# A minibinder on the strand edge of a response regulator receiver protein

A tryptophan stands out from one strand of the target, a response regulator receiver protein from Cytophagales. Around it lie tyrosine, leucine and methionine side chains, bordered by lysine and arginines. The binder is an 83-residue miniprotein.

Target sequence: MNAPTSSARIGIEEWPTLRLYQREHGQQSFHVANLIYLQSETNYTWLHWNDGKRMLMPRTLKFYEPKLPSEFFFRLHRNCVVNARYITGTERTPQGGAFIVLSTGERLPISRRRWTAVKSLINRFRESMN

Starting binder: MEEEFVATDKNGEYFEVTVFVRDPEPTEEFLRESRRILSKMRVDEEAAHAELLQYLVDLWGQDNVSILVRKLNEEEAEEAAQQ

Backbone model:
Amino acid sequence: MNAPTSSARIGIEEWPTLRLYQREHGQQSFHVANLIYLQSETNYTWLHWNDGKRMLMPRTLKFYEPKLPSEFFFRLHRNCVVNARYITGTERTPQGGAFIVLSTGERLPISRRRWTAVKSLINRFRESMN
Amino acid sequence: MEEEFVATDKNGEYFEVTVFVRDPEPTEEFLRESRRILSKMRVDEEAAHAELLQYLVDLWGQDNVSILVRKLNEEEAEEAAQQ
């Protein structure tokens, strides 16, 4: 019996959690499906959640990236990783720049070097949701 | 420790900033210094949060601290402004 595919589609409920330190019970689990994007600042990382809250964690973006399902979290540039679940579209500017548009209305820049790759990843993600 | 502070940004919008630190109880110095740092949100919000996190890391270590930020809604902001 052959395995059907190498990337059996995981549902959102199967996405991992992040265990982040909080006082009440030590660590608390945060489901990454609710994480909209990560933004590095120096050696720290902002985690932007879908309820509008932001967490500033004393770890680098490189610390978090391997803990995320790579087929759903896309690197937009060296300082930003976005959850494709929250992308509603892309925009180009007259100056040649590019942005992804989030379901929140927020725009995140895409580096010029990464535009083609990111657009392709977004398209593949949307096809896989069908 | 879980300590909540209310602070405003350069636009006068109110935020709740929650500091999480493993095990210690807040001291008067910690409370005073945290308020001083957060008052800088009126000048540069991201720099103020980064300074606060660095202060926590310096005191209690990288593995024991984090900060949570949420914007207050209109009712909460009105209440905060009265104090």

Nothing here is measured: structures and outcomes alike come from a predictive model.

That tryptophan, target Trp46, meets His49 from the binder's second helix and Val69 from its third strand. This strand also pairs with the target backbone at Arg54 and Leu56, while the binder's second strand faces the target loop around Gln22. Each variant is made from the best design so far, the reference, and compared with it.

## The strands and the second helix

Leu68→Glu, in the binder's third strand, is predicted to weaken binding. Leucine lies against target Lys53 and Met55. Glutamate keeps touching Lys53, forms a salt bridge with it and hydrogen-bonds to target Gln22, while binder Glu2 pairs with target Arg23. The Met55 contact disappears, however, and the new polar interactions apparently do not repay that nonpolar packing. Leucine stays.

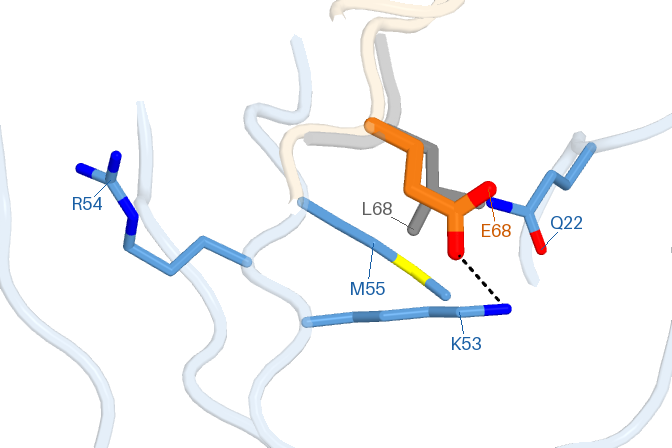
Leu68→Glu, with the old side chain in gray, the new one in orange, and target Gln22, Lys53, Arg54 and Met55 in blue. Dashes in these pictures mark polar contacts in a single prediction; the text counts only contacts that most of the models share.

In the second strand, Phe20→His underperforms in silico. Phenylalanine rests on target Gln22; histidine touches both Tyr21 and Gln22 and hydrogen-bonds to the Gln22 backbone. Binder Ala50 and Ile67 also gain packing against target Tyr44 and Leu56, respectively. These added contacts do not explain the loss, and the starting design remains the reference.

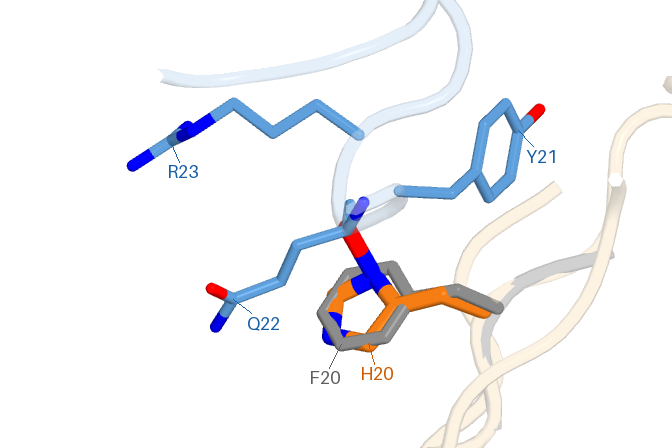
Phe20→His beside target Tyr21, Gln22 and Arg23.

Trp60→Phe, in the second helix, brings a predicted gain and becomes the reference. Neither ring makes a lasting contact with the target. The smaller one may sit better within the binder's own fold, though that is only an inference.

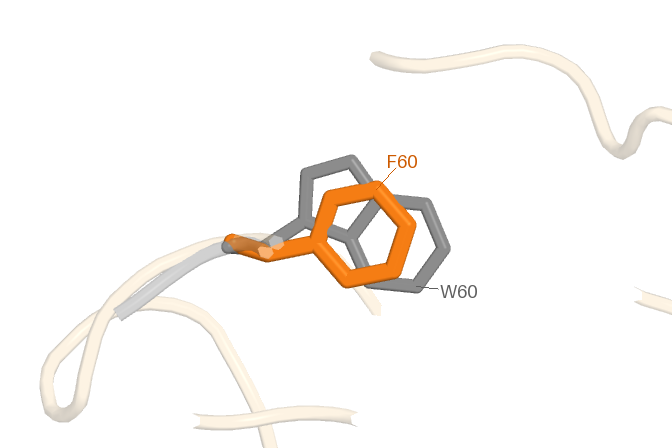
Trp60→Phe, with no target residue near enough to draw.

## The Tyr21 loop and the target's arginines

Phe20→Leu produces a large predicted loss and is dropped. In the new reference, the phenyl ring spans target Tyr21, Gln22 and Arg23, whereas leucine reaches only Tyr21. Binder Val21, Arg22 and Ser66 also lose their hydrogen bonds to that tyrosine. A broad, flat ring seems to support this loop in a way that a branched aliphatic group cannot.

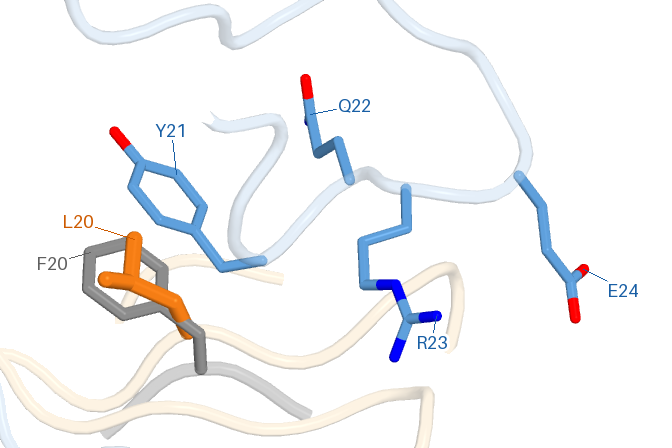
Phe20→Leu with target Tyr21, Gln22, Arg23 and Glu24.

Asp63→Ala, in the binder loop before the third strand, is predicted to weaken binding sharply. Aspartate forms a salt bridge with target Arg59, while alanine finds no steady partner, and binder Phe20 loses its contact with target Arg23. The charge pair probably secures this side of the interface, and aspartate is retained.

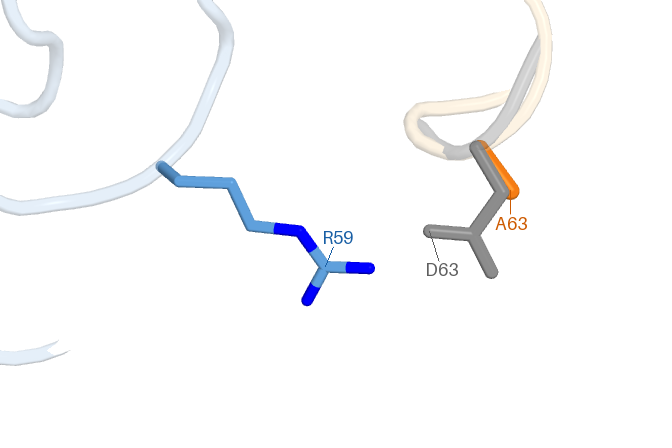
Asp63→Ala and target Arg59.

Glu45→Gln, on the second helix, underperforms the reference in silico and is not kept. The salt bridge to target Arg54 becomes a hydrogen bond. Since the two side chains are nearly the same shape, the negative charge is the likely difference.

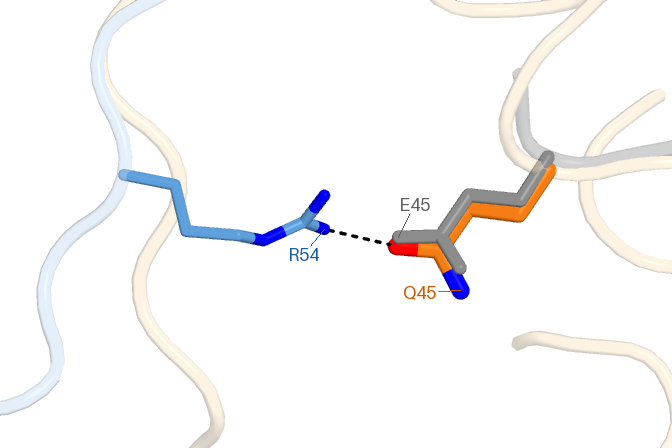
Glu45→Gln next to target Arg54.

With Phe20→Arg, the predicted loss is large, and phenylalanine stays. The binder can no longer be placed reliably, so there are no new contacts to interpret. Plausibly, a flexible cation is a poor replacement for a ring lying along target Tyr21, Gln22 and the positively charged Arg23.

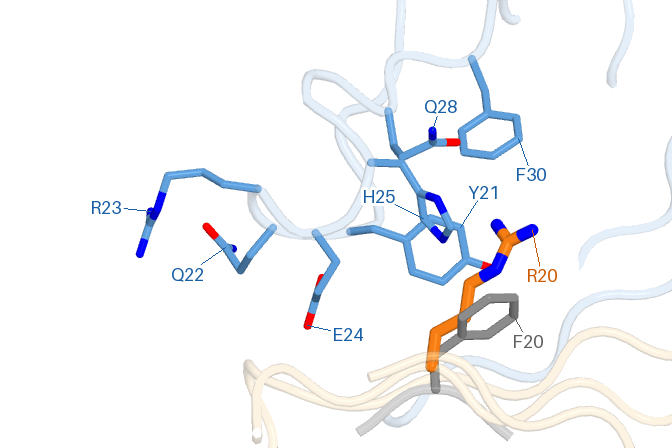
Phe20→Arg with target Tyr21 through His25, Gln28 and Phe30.

## The amino terminus and the helix face

Glu2→Pro, near the binder's amino terminus, is predicted to strengthen binding and is carried forward. Glutamate only grazes target Glu24, whereas proline settles against it. Binder Met1 gains a backbone hydrogen bond to Glu24, while binder Val21 loses its own to target Tyr21. Removing an acid near another acid may help, as may stiffening the terminus.

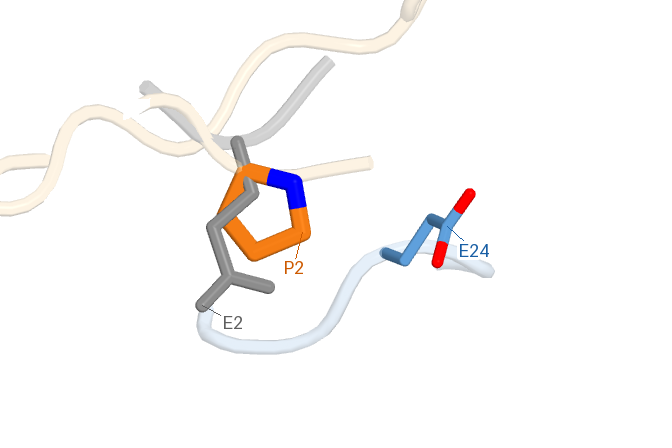
Glu2→Pro beside target Glu24.

Ala50→Gly, in the second helix, leaves the prediction essentially unchanged. Both residues merely brush target Tyr44 and Leu56, so the methyl group appears to contribute little. The bond from binder Met1 to target Glu24 disappears without evident cost. The reference keeps alanine.

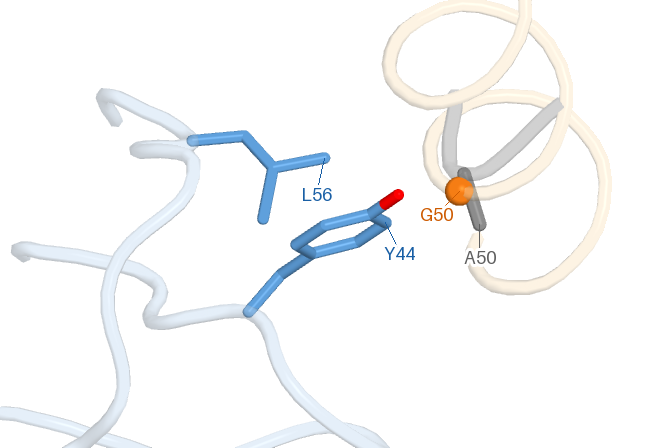
Ala50→Gly with target Tyr44 and Leu56.

Glu3→Gln, in the first strand, outperforms the reference in silico and replaces it. Neither side chain holds a contact with the target, and the backbone bond from binder Met1 to target Glu24 is lost. The contacts offer no explanation for this gain, but they suggest that the Met1 bond is dispensable.

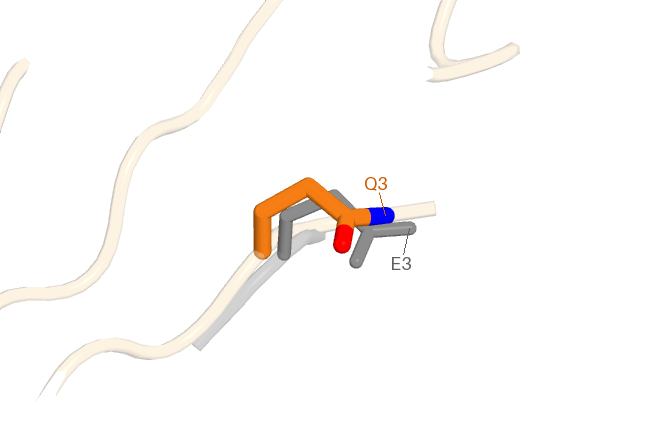
Glu3→Gln, with no target residue within drawing distance.

## Around Met55 and Trp46

Leu68→Ile gives a large predicted loss, so leucine remains. Both isomers contact target Lys53 and Met55. Elsewhere, binder Pro2 leaves target Glu24, while binder Ala50 and Val57 gain packing against target Tyr44 and Pro58, respectively. The local contacts do not account for so large an effect; branching closer to the backbone may change how the binder sits.

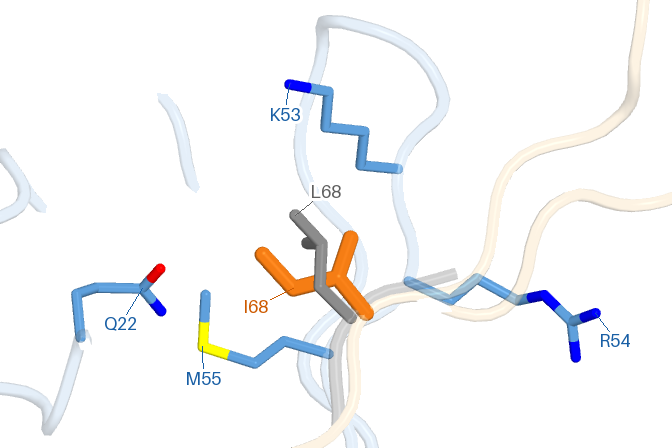
Leu68→Ile among target Gln22, Lys53, Arg54 and Met55.

On the second helix, Glu46→Ala makes no appreciable difference in silico and is not adopted. The binder's glutamate lies close to the like charge of target Glu41, which alanine scarcely reaches. Removing the apparent repulsion brings no benefit, so it probably costs little.

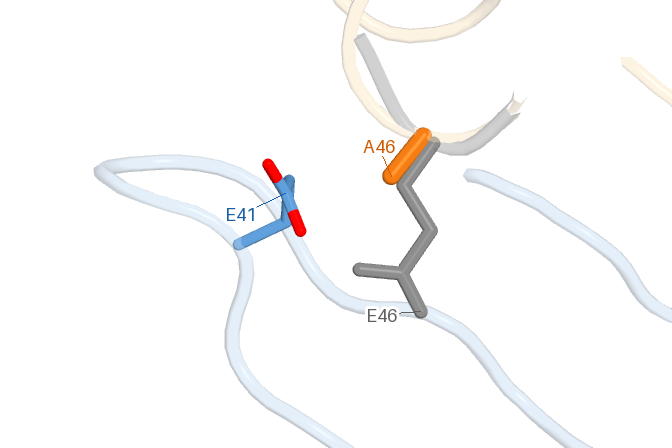
Glu46→Ala opposite target Glu41.

Glu46→Phe comes out about level with the reference, which stands. The ring trades the proximity to target Glu41 for packing against target Trp46, and binder Met1 regains its backbone bond to target Glu24. With acidic, small and aromatic side chains faring alike, this position looks permissive.

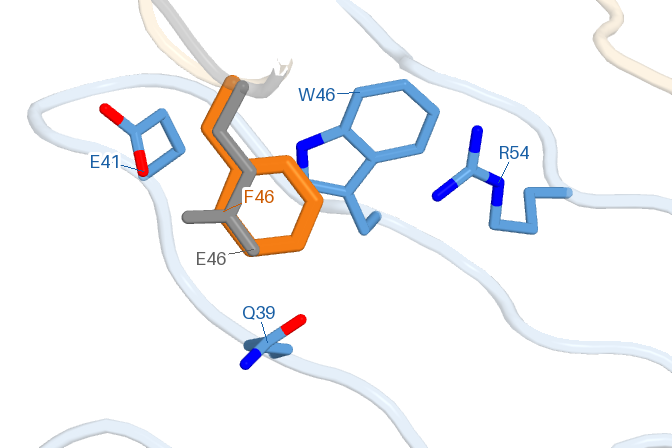
Glu46→Phe with target Gln39, Glu41, Trp46 and Arg54.

## The Tyr21–Glu24 loop and the Tyr44 patch

Met1→Asn is predicted to leave binding much as it is. Either side chain only skims target Glu24, consistent with a loosely engaged chain end. Methionine stays.

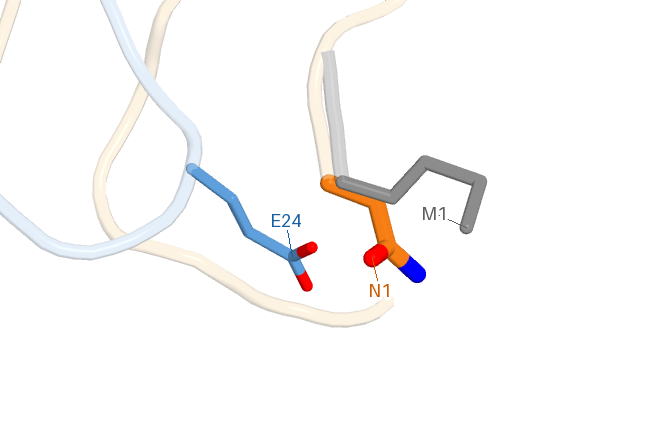
Met1→Asn near target Glu24.

Leu53→Thr, in the second helix, underperforms badly in silico and is discarded. Leucine fits against target Tyr44, Leu56 and Pro58; with threonine, the model finds no dependable arrangement of the complex. A shorter, more polar side chain presumably cannot cover this hydrophobic patch.

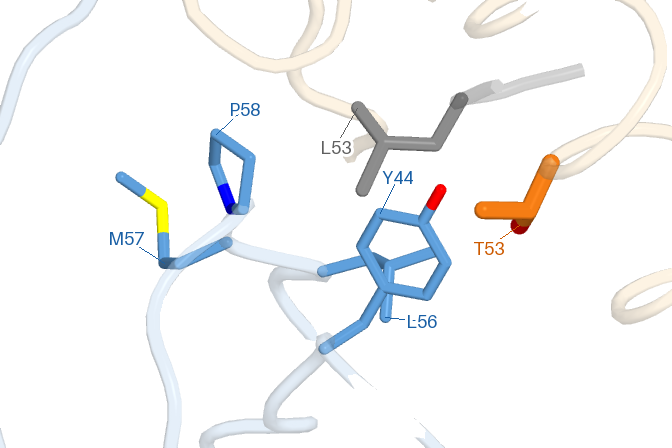
Leu53→Thr with target Tyr44, Leu56, Met57 and Pro58.

Phe20→His, now made on the current reference, is again a predicted loss. Histidine preserves the packing along target Tyr21, Gln22 and Arg23 and adds a hydrogen bond to the Arg23 backbone. Binder Glu46 also hydrogen-bonds to target Trp46, and binder Ala50 and Val57 meet target Tyr44 and Pro58. The contacts alone do not explain the result, although partly burying a more polar ring may carry a cost. Phenylalanine is kept.

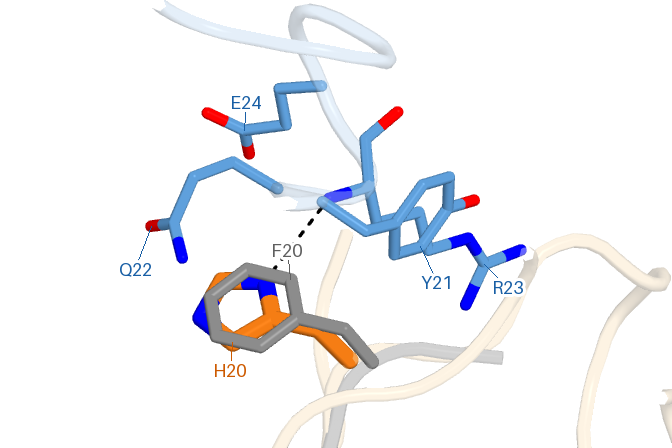
Phe20→His alongside target Tyr21, Gln22, Arg23 and Glu24.

## The whole interface

The best design combines Glu2→Pro, Glu3→Gln and Trp60→Phe. It far outperforms the start in silico, and its interface is predicted with confidence.

Final binder: MPQEFVATDKNGEYFEVTVFVRDPEPTEEFLRESRRILSKMRVDEEAAHAELLQYLVDLFGQDNVSILVRKLNEEEAEEAAQQ

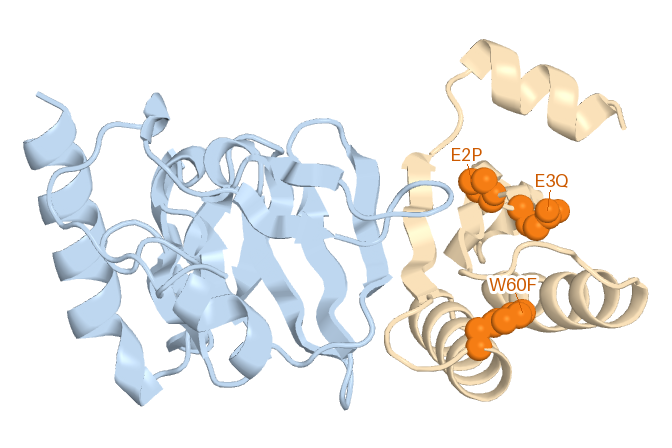
The final complex, with the target in pale blue, the binder in pale orange and the side chains that differ from the start as orange spheres.

The predictions favor a binder that pairs its third strand with the target backbone through Ile67 and Val69 and surrounds that pairing with well-fitted nonpolar side chains. That means leucine at 53 for target Tyr44, Leu56 and Pro58, leucine at 68 for target Lys53 and Met55, and phenylalanine at 20 for the Tyr21 loop. Binder His49 and Val69 cover target Trp46, though no variant tests them. Acids are favored at binder positions 45 and 63, opposite target Arg54 and Arg59.

The predicted gains lie outside this core: proline at 2 against target Glu24, and glutamine at 3 and phenylalanine at 60, neither in steady contact with the target. Binder positions 1, 46 and 50 tolerate the substitutions tried. The predictions argue against neutralizing the salt bridges, replacing the Phe20 ring, or changing the shape or polarity of Leu53 and Leu68, even where a replacement adds hydrogen bonds.